Student: Which surface does this antibody Fv cover on its target, a tetratricopeptide repeat protein from Muribaculaceae?

Target: MSIPSHILNLIENNAVDEAIVSLDRFIEESGDSAEAYFQRGKLHWQAGHRREAINDYHRAVDIDSASPAREALRLSMSIMNFYNTDLYNP

Starting design: VH: QVQLVQSGGGLVQPGGSLRVSCAASGFTLSEYDMDWVRQAPGKGFEWVGRSENLQQNYTTEYAASVRGRFTISRHTSEDLLYLELNTVKTEDTAVYFCARAILYESPYGLLRLITDIWGQGTMVTVSS VL: DIQMTQSPSSVSASVGDRVIITCRASQGISYFVAWYQQKPGRAPRLLIYDGRNLHSGVPSRFSGRGSGTEFTLTINSLQPEDFATYYCQQDYREQLTFGGGTKVEIK

In silico complex, binder last:
């Protein structure tokens, strides 16, 4: 499922909030897409939404193990550890 | 014993301001993300905002209904959490809760958020 | 915003009854649901996280099920201390949203 060109234009123009909303709608209407999750993950990371970004990267990798989201996931999880993220697992 | 103790609140006129405060007992507040959630009389809950922990430089996020009017902040030397309510409206009348937000990894690898400890609540009444 | 719709809004029940509370999300949220109990004048208490996991100290008569858009909280044998209002909450998005609540009352 290819990302529509109007959403790609939002991404390229750095319209972060609008792009996220448009990707939300695209994913909901068109189903899961590794590329859509990867792009939304990058936008969330840029917006400081670290948990949402990591989850989108994870979703992209689950669909397509060759997704560039795999490296993005590794790097973002590394940064979360640097911030002493408190994982609730006693 | 781990708990959150709130203070402040009270009666305020529309357009006015007040502050509510939240302090931790049994844990270090600066190490945790913290949420504010409100409950209008006889109603359910509305998320107000979040202050991320010290490692995230206390970065804040707000619900659209309060953005620009409310400010979440932390007292750096006393490890306190504040909610400053400005330009208040009658619809801001509610019990305000602070809650500790816990980020964790589910068995399926996704990051989740729960609010495991809530303060006792602070009533804010906006009335002329 | 993700809307969370709870039903019923209230239920009258007796001690020992089985009570089922339903929560529906306006979009797919996987298992990103928590359940809370609130007694009058009190702070809410976390019961269930991850849709089905009991929080520490919560009795096993509470259980959660569901995925996607439909979620349930079940109280298998209602006890006197369970008369309260119950809320679902999604954490699929940073902007958390809650269901409208289900008041469980004594019959």
């Amino acid at each position: 499922m290819s990302i529509p060109s109007h959403i790609l234009n939002l991404i390229e123009n750095n319209a972060v909030d609008e792009a996220i909303v448009s990707l939300d709608r695209f994913i909901e209407e068109s189903g899961d897409s590794a590329e859509a999750y990867f792009q939304r993950g990058k936008l969330h990371w840029q917006a400081g939404h670290r948990r949402e970004a990591i989850n989108d990267y994870h979703r992209a990798v689950d669909i397509d193990s060759a997704s560039p989201a795999r490296e993005a996931l590794r790097l973002s999880m590394s940064i979360m550890n640097f911030y002493n993220t408190d994982l609730y697992n006693p | 014993q781990v708990q959150l103790v709130q203070s402040g609140g009270g009666l305020v006129q529309p357009g006015g301001s007040l502050r509510v405060s939240c302090a931790a007992s049994g844990f270090t507040l600066s190490e945790y993300d913290m949420d504010w959630v409100r409950q209008a009389p006889g109603k359910g809950f509305e998320w107000v905002g979040r202050s991320e922990n010290l490692q995230q430089n206390y970065t804040t996020e707000y619900a659209a209904s309060v953005r620009g009017r409310f400010t979440i902040s932390r007292h750096t030397s006393e490890d306190l959490l504040y909610l400053e309510l400005n330009t208040v409206k009658t619809e801001d009348t509610a019990v305000y809760f602070c809650a500790r937000a816990i980020l964790y990894e589910s068995p399926y690898g996704l990051l989740r958020l729960i609010t495991d400890i809530w303060g006792q609540g602070t009533m804010v009444t906006v009335s002329s | 915003d993700i809307q969370m719709t709870q039903s019923p809004s209230s239920v009258s029940a007796s001690v020992g009854d089985r009570v089922i509370i339903t929560c529906r999300a306006s979009q797919g949220i996987s298992y990103f649901v928590a359940w809370y109990q609130q007694k009058p004048g009190r702070a809410p208490r976390l019961l269930i996280y991850d849709g089905r996991n009991l929080h520490s100290g919560v009795p096993s008569r509470f259980s959660g099920r569901g995925s996607g858009t439909e979620f349930t909280l079940t109280i298998n044998s209602l006890q006197p201390e369970d008369f309260a209002t119950y809320y679902c909450q999604q954490d699929y998005r940073e902007q958390l949203t809650f269901g409208g609540g289900t008041k469980v009352e004594i019959k």

Tutor: A mostly helical patch, with charged residues such as Arg50, Arg51 and Glu52 alongside hydrophobic Ile54, Tyr83 and Leu87. Binder residues are marked heavy or light, all others are the target's, and numbering is sequential along each chain. All structures and binding effects here are computed, not measured. The reference is the best design so far.

Student: Heavy Arg112 grazes Arg51, and light Gly28 grazes Glu28. Does heavy Arg112Asp/light Gly28Leu bind more poorly, as my colleague thinks?

Tutor: Yes, predicted binding is weaker. No reliable pose emerges, and those marginal contacts don't explain the loss.

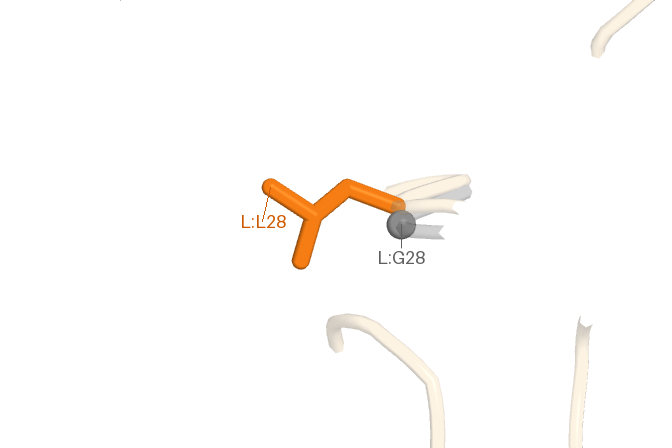
Light Gly28Leu is overlaid on the reference pose, old side chain gray and new orange, with no target residue (otherwise blue) near enough to draw. Dashes in these pictures mark polar contacts in a single prediction; the text goes by what most predictions agree on, which may be fewer bonds.

Student: Heavy Gln55 rests against Tyr83. What happens with heavy Gln55Ala?

Tutor: Predicted binding stays about level. The alanine meets Asn81 instead, suggesting that the long amide side chain is dispensable.

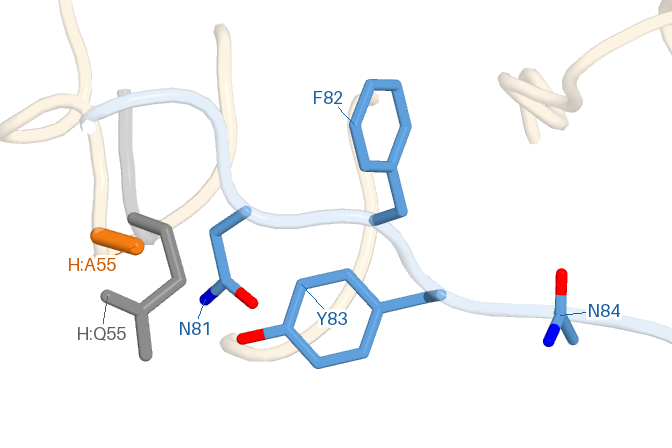
Heavy Gln55Ala is shown with target Asn81 and Tyr83.

Student: Heavy Tyr104 lies against Leu87. Would heavy Tyr104Lys strengthen binding?

Tutor: No, it is predicted to weaken greatly. The pose is uncertain, but a flexible cation may be a poor replacement for an aromatic ring beside hydrophobic surface.

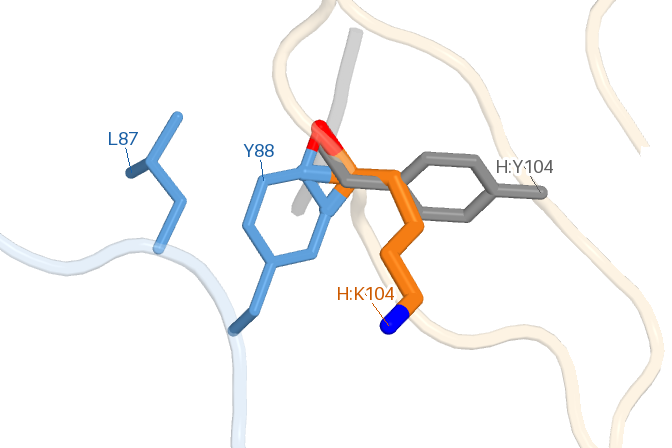
Heavy Tyr104Lys is shown with target Leu87 and Tyr88.

Student: Light Asp91 holds Arg51 by a salt bridge and a backbone hydrogen bond, and light Tyr92 leans on Arg59. Is my colleague right to expect poorer binding from light Asp91Trp/Tyr92Lys?

Tutor: Yes, far poorer in the prediction, with no dependable pose. Removing an acid and adding a cation near two arginines plausibly hurts, though the effects aren't separated.

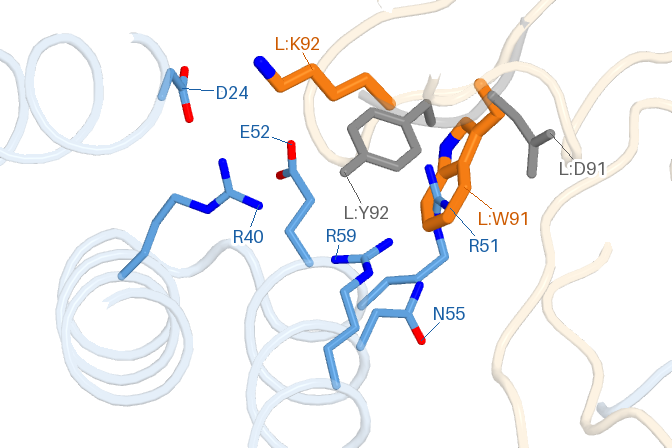
Light Asp91Trp/Tyr92Lys is overlaid on the reference pose near target Arg51 and Arg59.

Student: Heavy Leu111 nestles against Arg51 and Ile54, with backbone hydrogen bonds to Arg51 and Asn55. What does heavy Leu111Asp do?

Tutor: Modelled binding falls sharply, and placement is uncertain. Probably a carboxylate gives up water at too high a cost where leucine fits against nonpolar atoms.

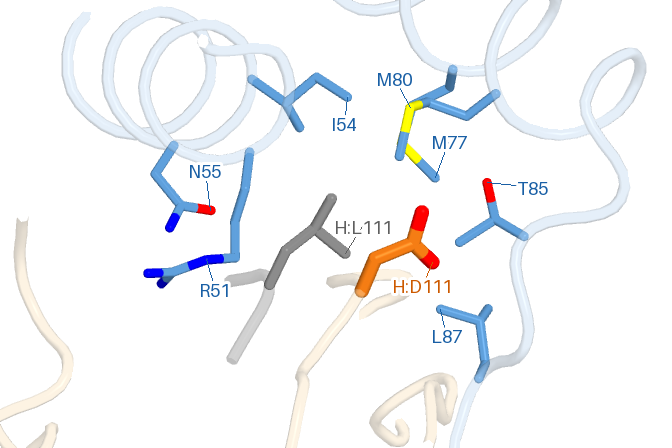
Heavy Leu111Asp is overlaid on the reference pose near target Arg51, Ile54 and Asn55.

Student: Heavy Leu103 presses on Arg51. Would heavy Leu103Asp bind more strongly?

Tutor: No, it is expected to bind more weakly. The aspartate only skims Arg51, Met80, Asn81 and Phe82, forming no salt bridge. Among other shifts, heavy Leu111 loses its backbone bond to Arg51. This position seems to need hydrophobic contact, even beside an arginine.

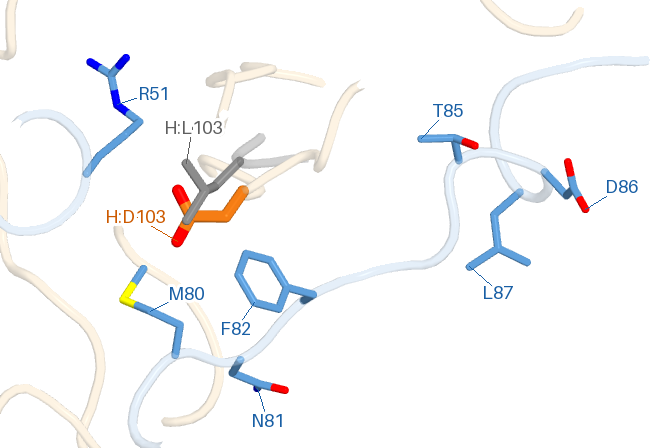
Heavy Leu103Asp is shown with target Arg51 and Met80.

Student: Heavy Leu111Phe replaces the leucine against Arg51 and Ile54. My colleague suspects poorer binding; what is your view?

Tutor: Predicted binding is much poorer, without a trustworthy pose. Since aspartate also fares badly, I infer that shape matters here as well as hydrophobicity.

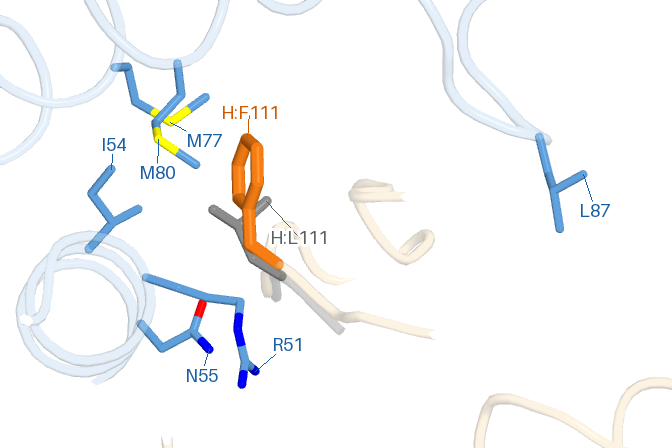
Heavy Leu111Phe is shown with target Ile54, Met77 and Met80.

Student: Heavy Ile102 has no steady contact, while heavy Tyr104 meets Leu87. What happens with heavy Ile102Thr/Tyr104Arg?

Tutor: Computed binding goes down. The threonine reaches Asp86 and the arginine Pro90. Again a cation may replace the ring poorly, but the threonine could also contribute.

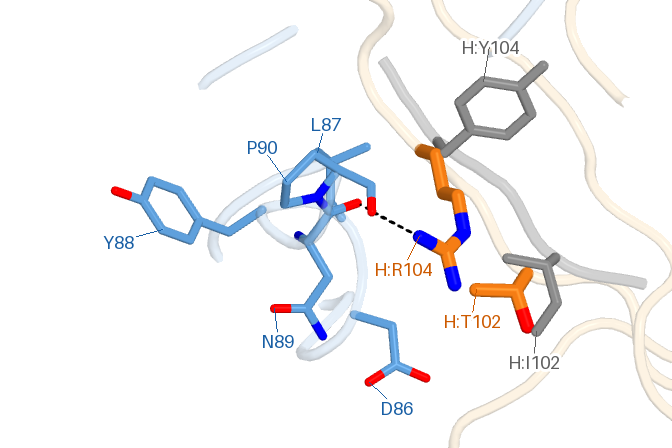
Heavy Ile102Thr/Tyr104Arg is shown with target Asp86, Leu87 and Pro90.

Student: Heavy Leu110 sits against Asn55 and His58, and light Phe32 brushes Arg51, Asn55 and Arg59. Would heavy Leu110Ile/light Phe32Tyr tighten binding?

Tutor: No, the prediction is weaker. The isoleucine keeps both contacts and the tyrosine hydrogen-bonds to Arg59. Heavy Asn53 gains Tyr83, while heavy Tyr104 leaves Leu87. These contacts don't clearly explain the decline.

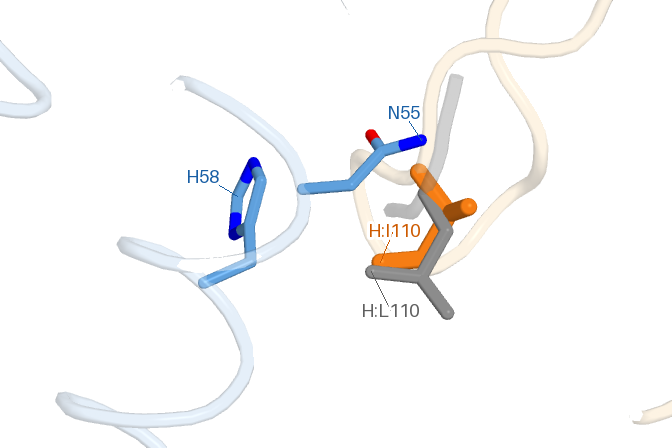
Heavy Leu110Ile is shown with target Asn55 and His58.

Student: Heavy Ile114 makes no lasting contact. Is heavy Ile114Phe a poorer binder, as my colleague supposes?

Tutor: No, predicted binding is comparable. The ring finds Tyr88, heavy Leu103 gains Leu87, and heavy Tyr104 moves from Leu87 to Pro90, apparently an even trade.

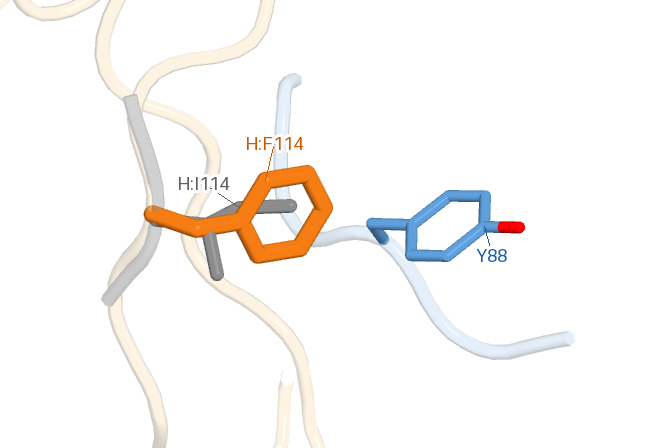
Heavy Ile114Phe is shown with target Tyr88.

Student: Heavy Leu103 contacts Arg51, and light His55 has no steady target partner. What happens with heavy Leu103Ile/light His55Gln?

Tutor: Predicted binding goes up, and this design becomes the reference. The isoleucine just brushes Arg51, Asn84 and Leu87, while heavy Leu111 gains Met80 and heavy Tyr104 loses Leu87. Branching nearer the backbone may resettle the loop, though neither substitution is tested alone.

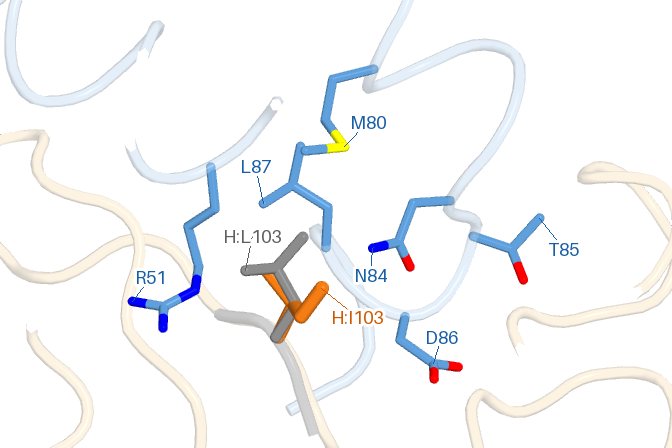
Heavy Leu103Ile is shown with target Arg51, Met80 and Leu87.

Student: Heavy Asp33 scarcely reaches Asn84, and heavy Leu113 flanks Arg51. Would heavy Asp33Phe/Leu113Phe bind more strongly?

Tutor: No, far more weakly in the model, with no settled pose. Two bulky rings may crowd the interface, but either could be responsible.

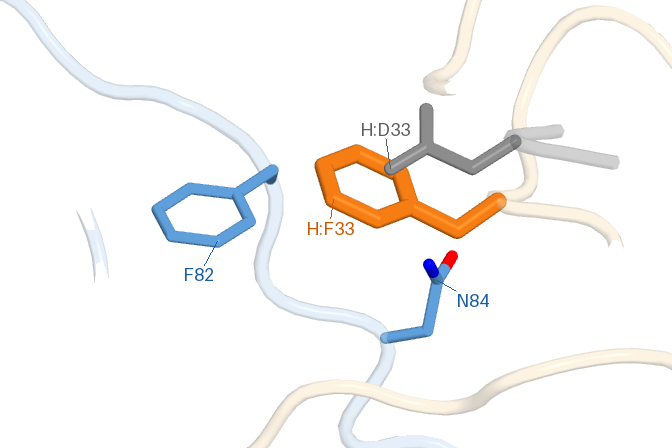
Heavy Asp33Phe is shown with target Phe82 and Asn84.

Student: Light Asp91 pairs with Arg51, and light Tyr92, against Arg59, now also hydrogen-bonds to Arg40. Do you share my colleague's view that light Asp91Glu/Tyr92Asn binds more poorly?

Tutor: Yes, the predicted loss is large and the pose unreliable. Keeping the charge isn't enough; the acid's extra length, the missing ring, or both may matter.

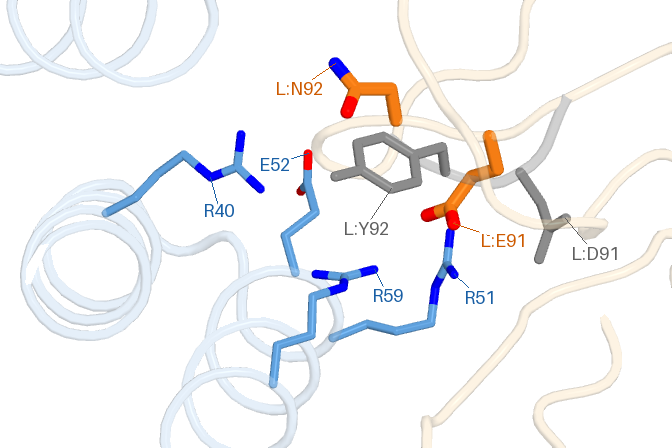
Light Asp91Glu/Tyr92Asn is overlaid on the reference pose near target Arg40, Arg51 and Arg59.

Student: Light Glu94 salt-bridges Arg51 and lies against like-charged Glu52, making a backbone hydrogen bond to it. What does light Glu94Asp do?

Tutor: Computed binding rises, making this the reference. The aspartate keeps all those contacts, and heavy Ile103 settles onto Arg51. A shorter acid may hold that arginine in a better position.

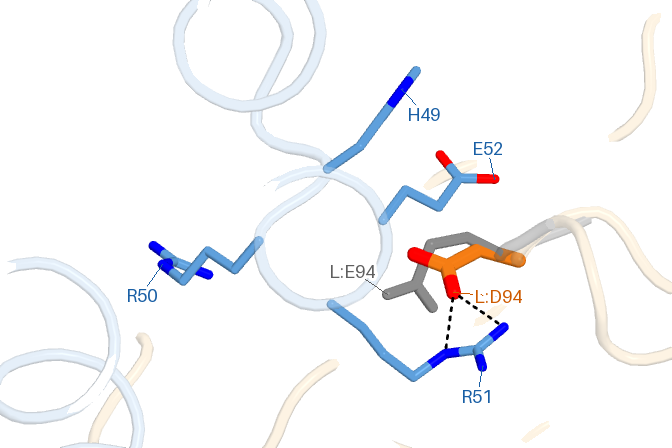
Light Glu94Asp is shown with target Arg51 and Glu52.

Student: Heavy Gln56 now rests on Tyr83, and light Asp91 still bridges to Arg51. Would heavy Gln56Asn/light Asp91Thr strengthen binding?

Tutor: No, it is predicted to weaken. The asparagine only grazes Arg50, and the threonine keeps the backbone bond to Arg51 without the salt bridge. Light Tyr92 gains hydrogen bonds to Arg51 and Arg59, apparently too little to offset the losses.

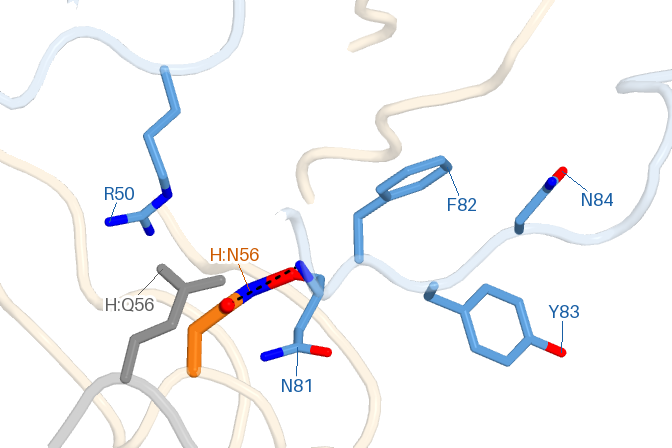
Heavy Gln56Asn is shown with target Arg50 and Tyr83.

Student: Light Asp94 pairs with Arg51 beside Glu52. My colleague expects light Asp94Ser to bind more poorly; is that so?

Tutor: No, modelled binding is comparable, and the reference keeps aspartate. Serine hydrogen-bonds to both residues and retains the backbone bond. Relief from Glu52's repulsion may balance the lost salt bridge.

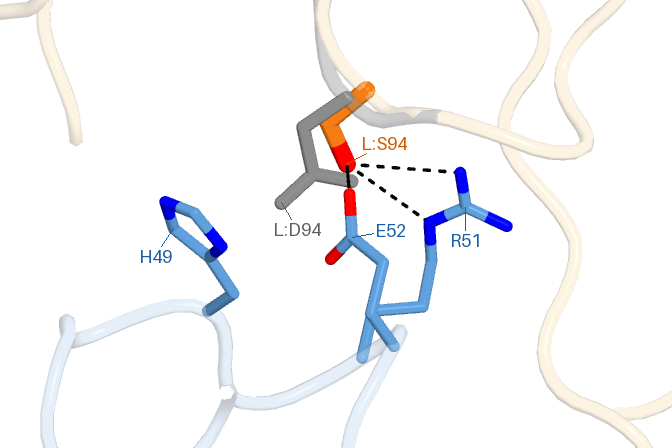
Light Asp94Ser is shown with target Arg51 and Glu52.

Student: Heavy Leu110 touches Asn55 and His58, while light Phe32 skims Arg51, Asn55 and Arg59. What happens with heavy Leu110Tyr/light Phe32Ile?

Tutor: Predicted binding drops. The tyrosine keeps both contacts, adds Arg59 and hydrogen-bonds to Asp62, while the isoleucine has no steady contact. The lost phenyl ring might matter, but the cause is unresolved.

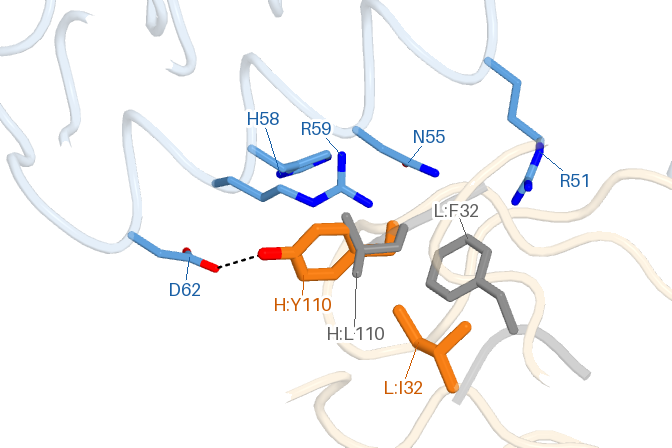
Heavy Leu110Tyr/light Phe32Ile is shown with target Asn55, His58, Arg59 and Asp62.

Student: Which design is best overall?

Tutor: The one carrying heavy Leu103Ile and light His55Gln/Glu94Asp, with a confidently modelled interface and far better predicted binding than the start: VH: QVQLVQSGGGLVQPGGSLRVSCAASGFTLSEYDMDWVRQAPGKGFEWVGRSENLQQNYTTEYAASVRGRFTISRHTSEDLLYLELNTVKTEDTAVYFCARAIIYESPYGLLRLITDIWGQGTMVTVSS VL: DIQMTQSPSSVSASVGDRVIITCRASQGISYFVAWYQQKPGRAPRLLIYDGRNLQSGVPSRFSGRGSGTEFTLTINSLQPEDFATYYCQQDYRDQLTFGGGTKVEIK

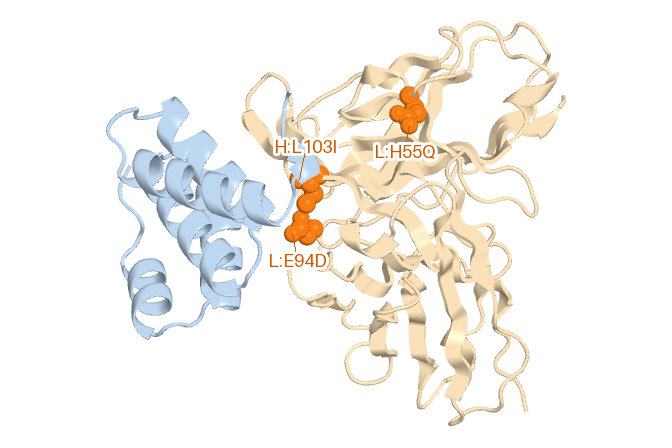
The final complex shows the target pale blue, the binder pale orange and the substituted side chains as orange spheres.

Student: What does this target want from a binder?

Tutor: The predictions favor surrounding Arg51 with both charge and hydrophobic contact. Light Asp91 and light Asp94 supply salt bridges, while heavy Ile103, Leu111 and Leu113 lie against it. Heavy Leu111 also reaches Ile54, Met77 and Met80, and tolerates neither aspartate nor phenylalanine. At light 94, short and polar seems to matter more than charged.

Farther out, they favor keeping aromatic rings at heavy 104 and light 92, the latter beside Arg40 and Arg59, and retaining heavy Leu110 together with light Phe32. Heavy Glu52 pairs with Arg50, though its importance is untested, while heavy 55 and heavy 114 allow some change.

They disfavor acids at heavy 103 or 111, cations at heavy 104, and added bulk around Arg51. Extra contacts alone don't ensure stronger predicted binding.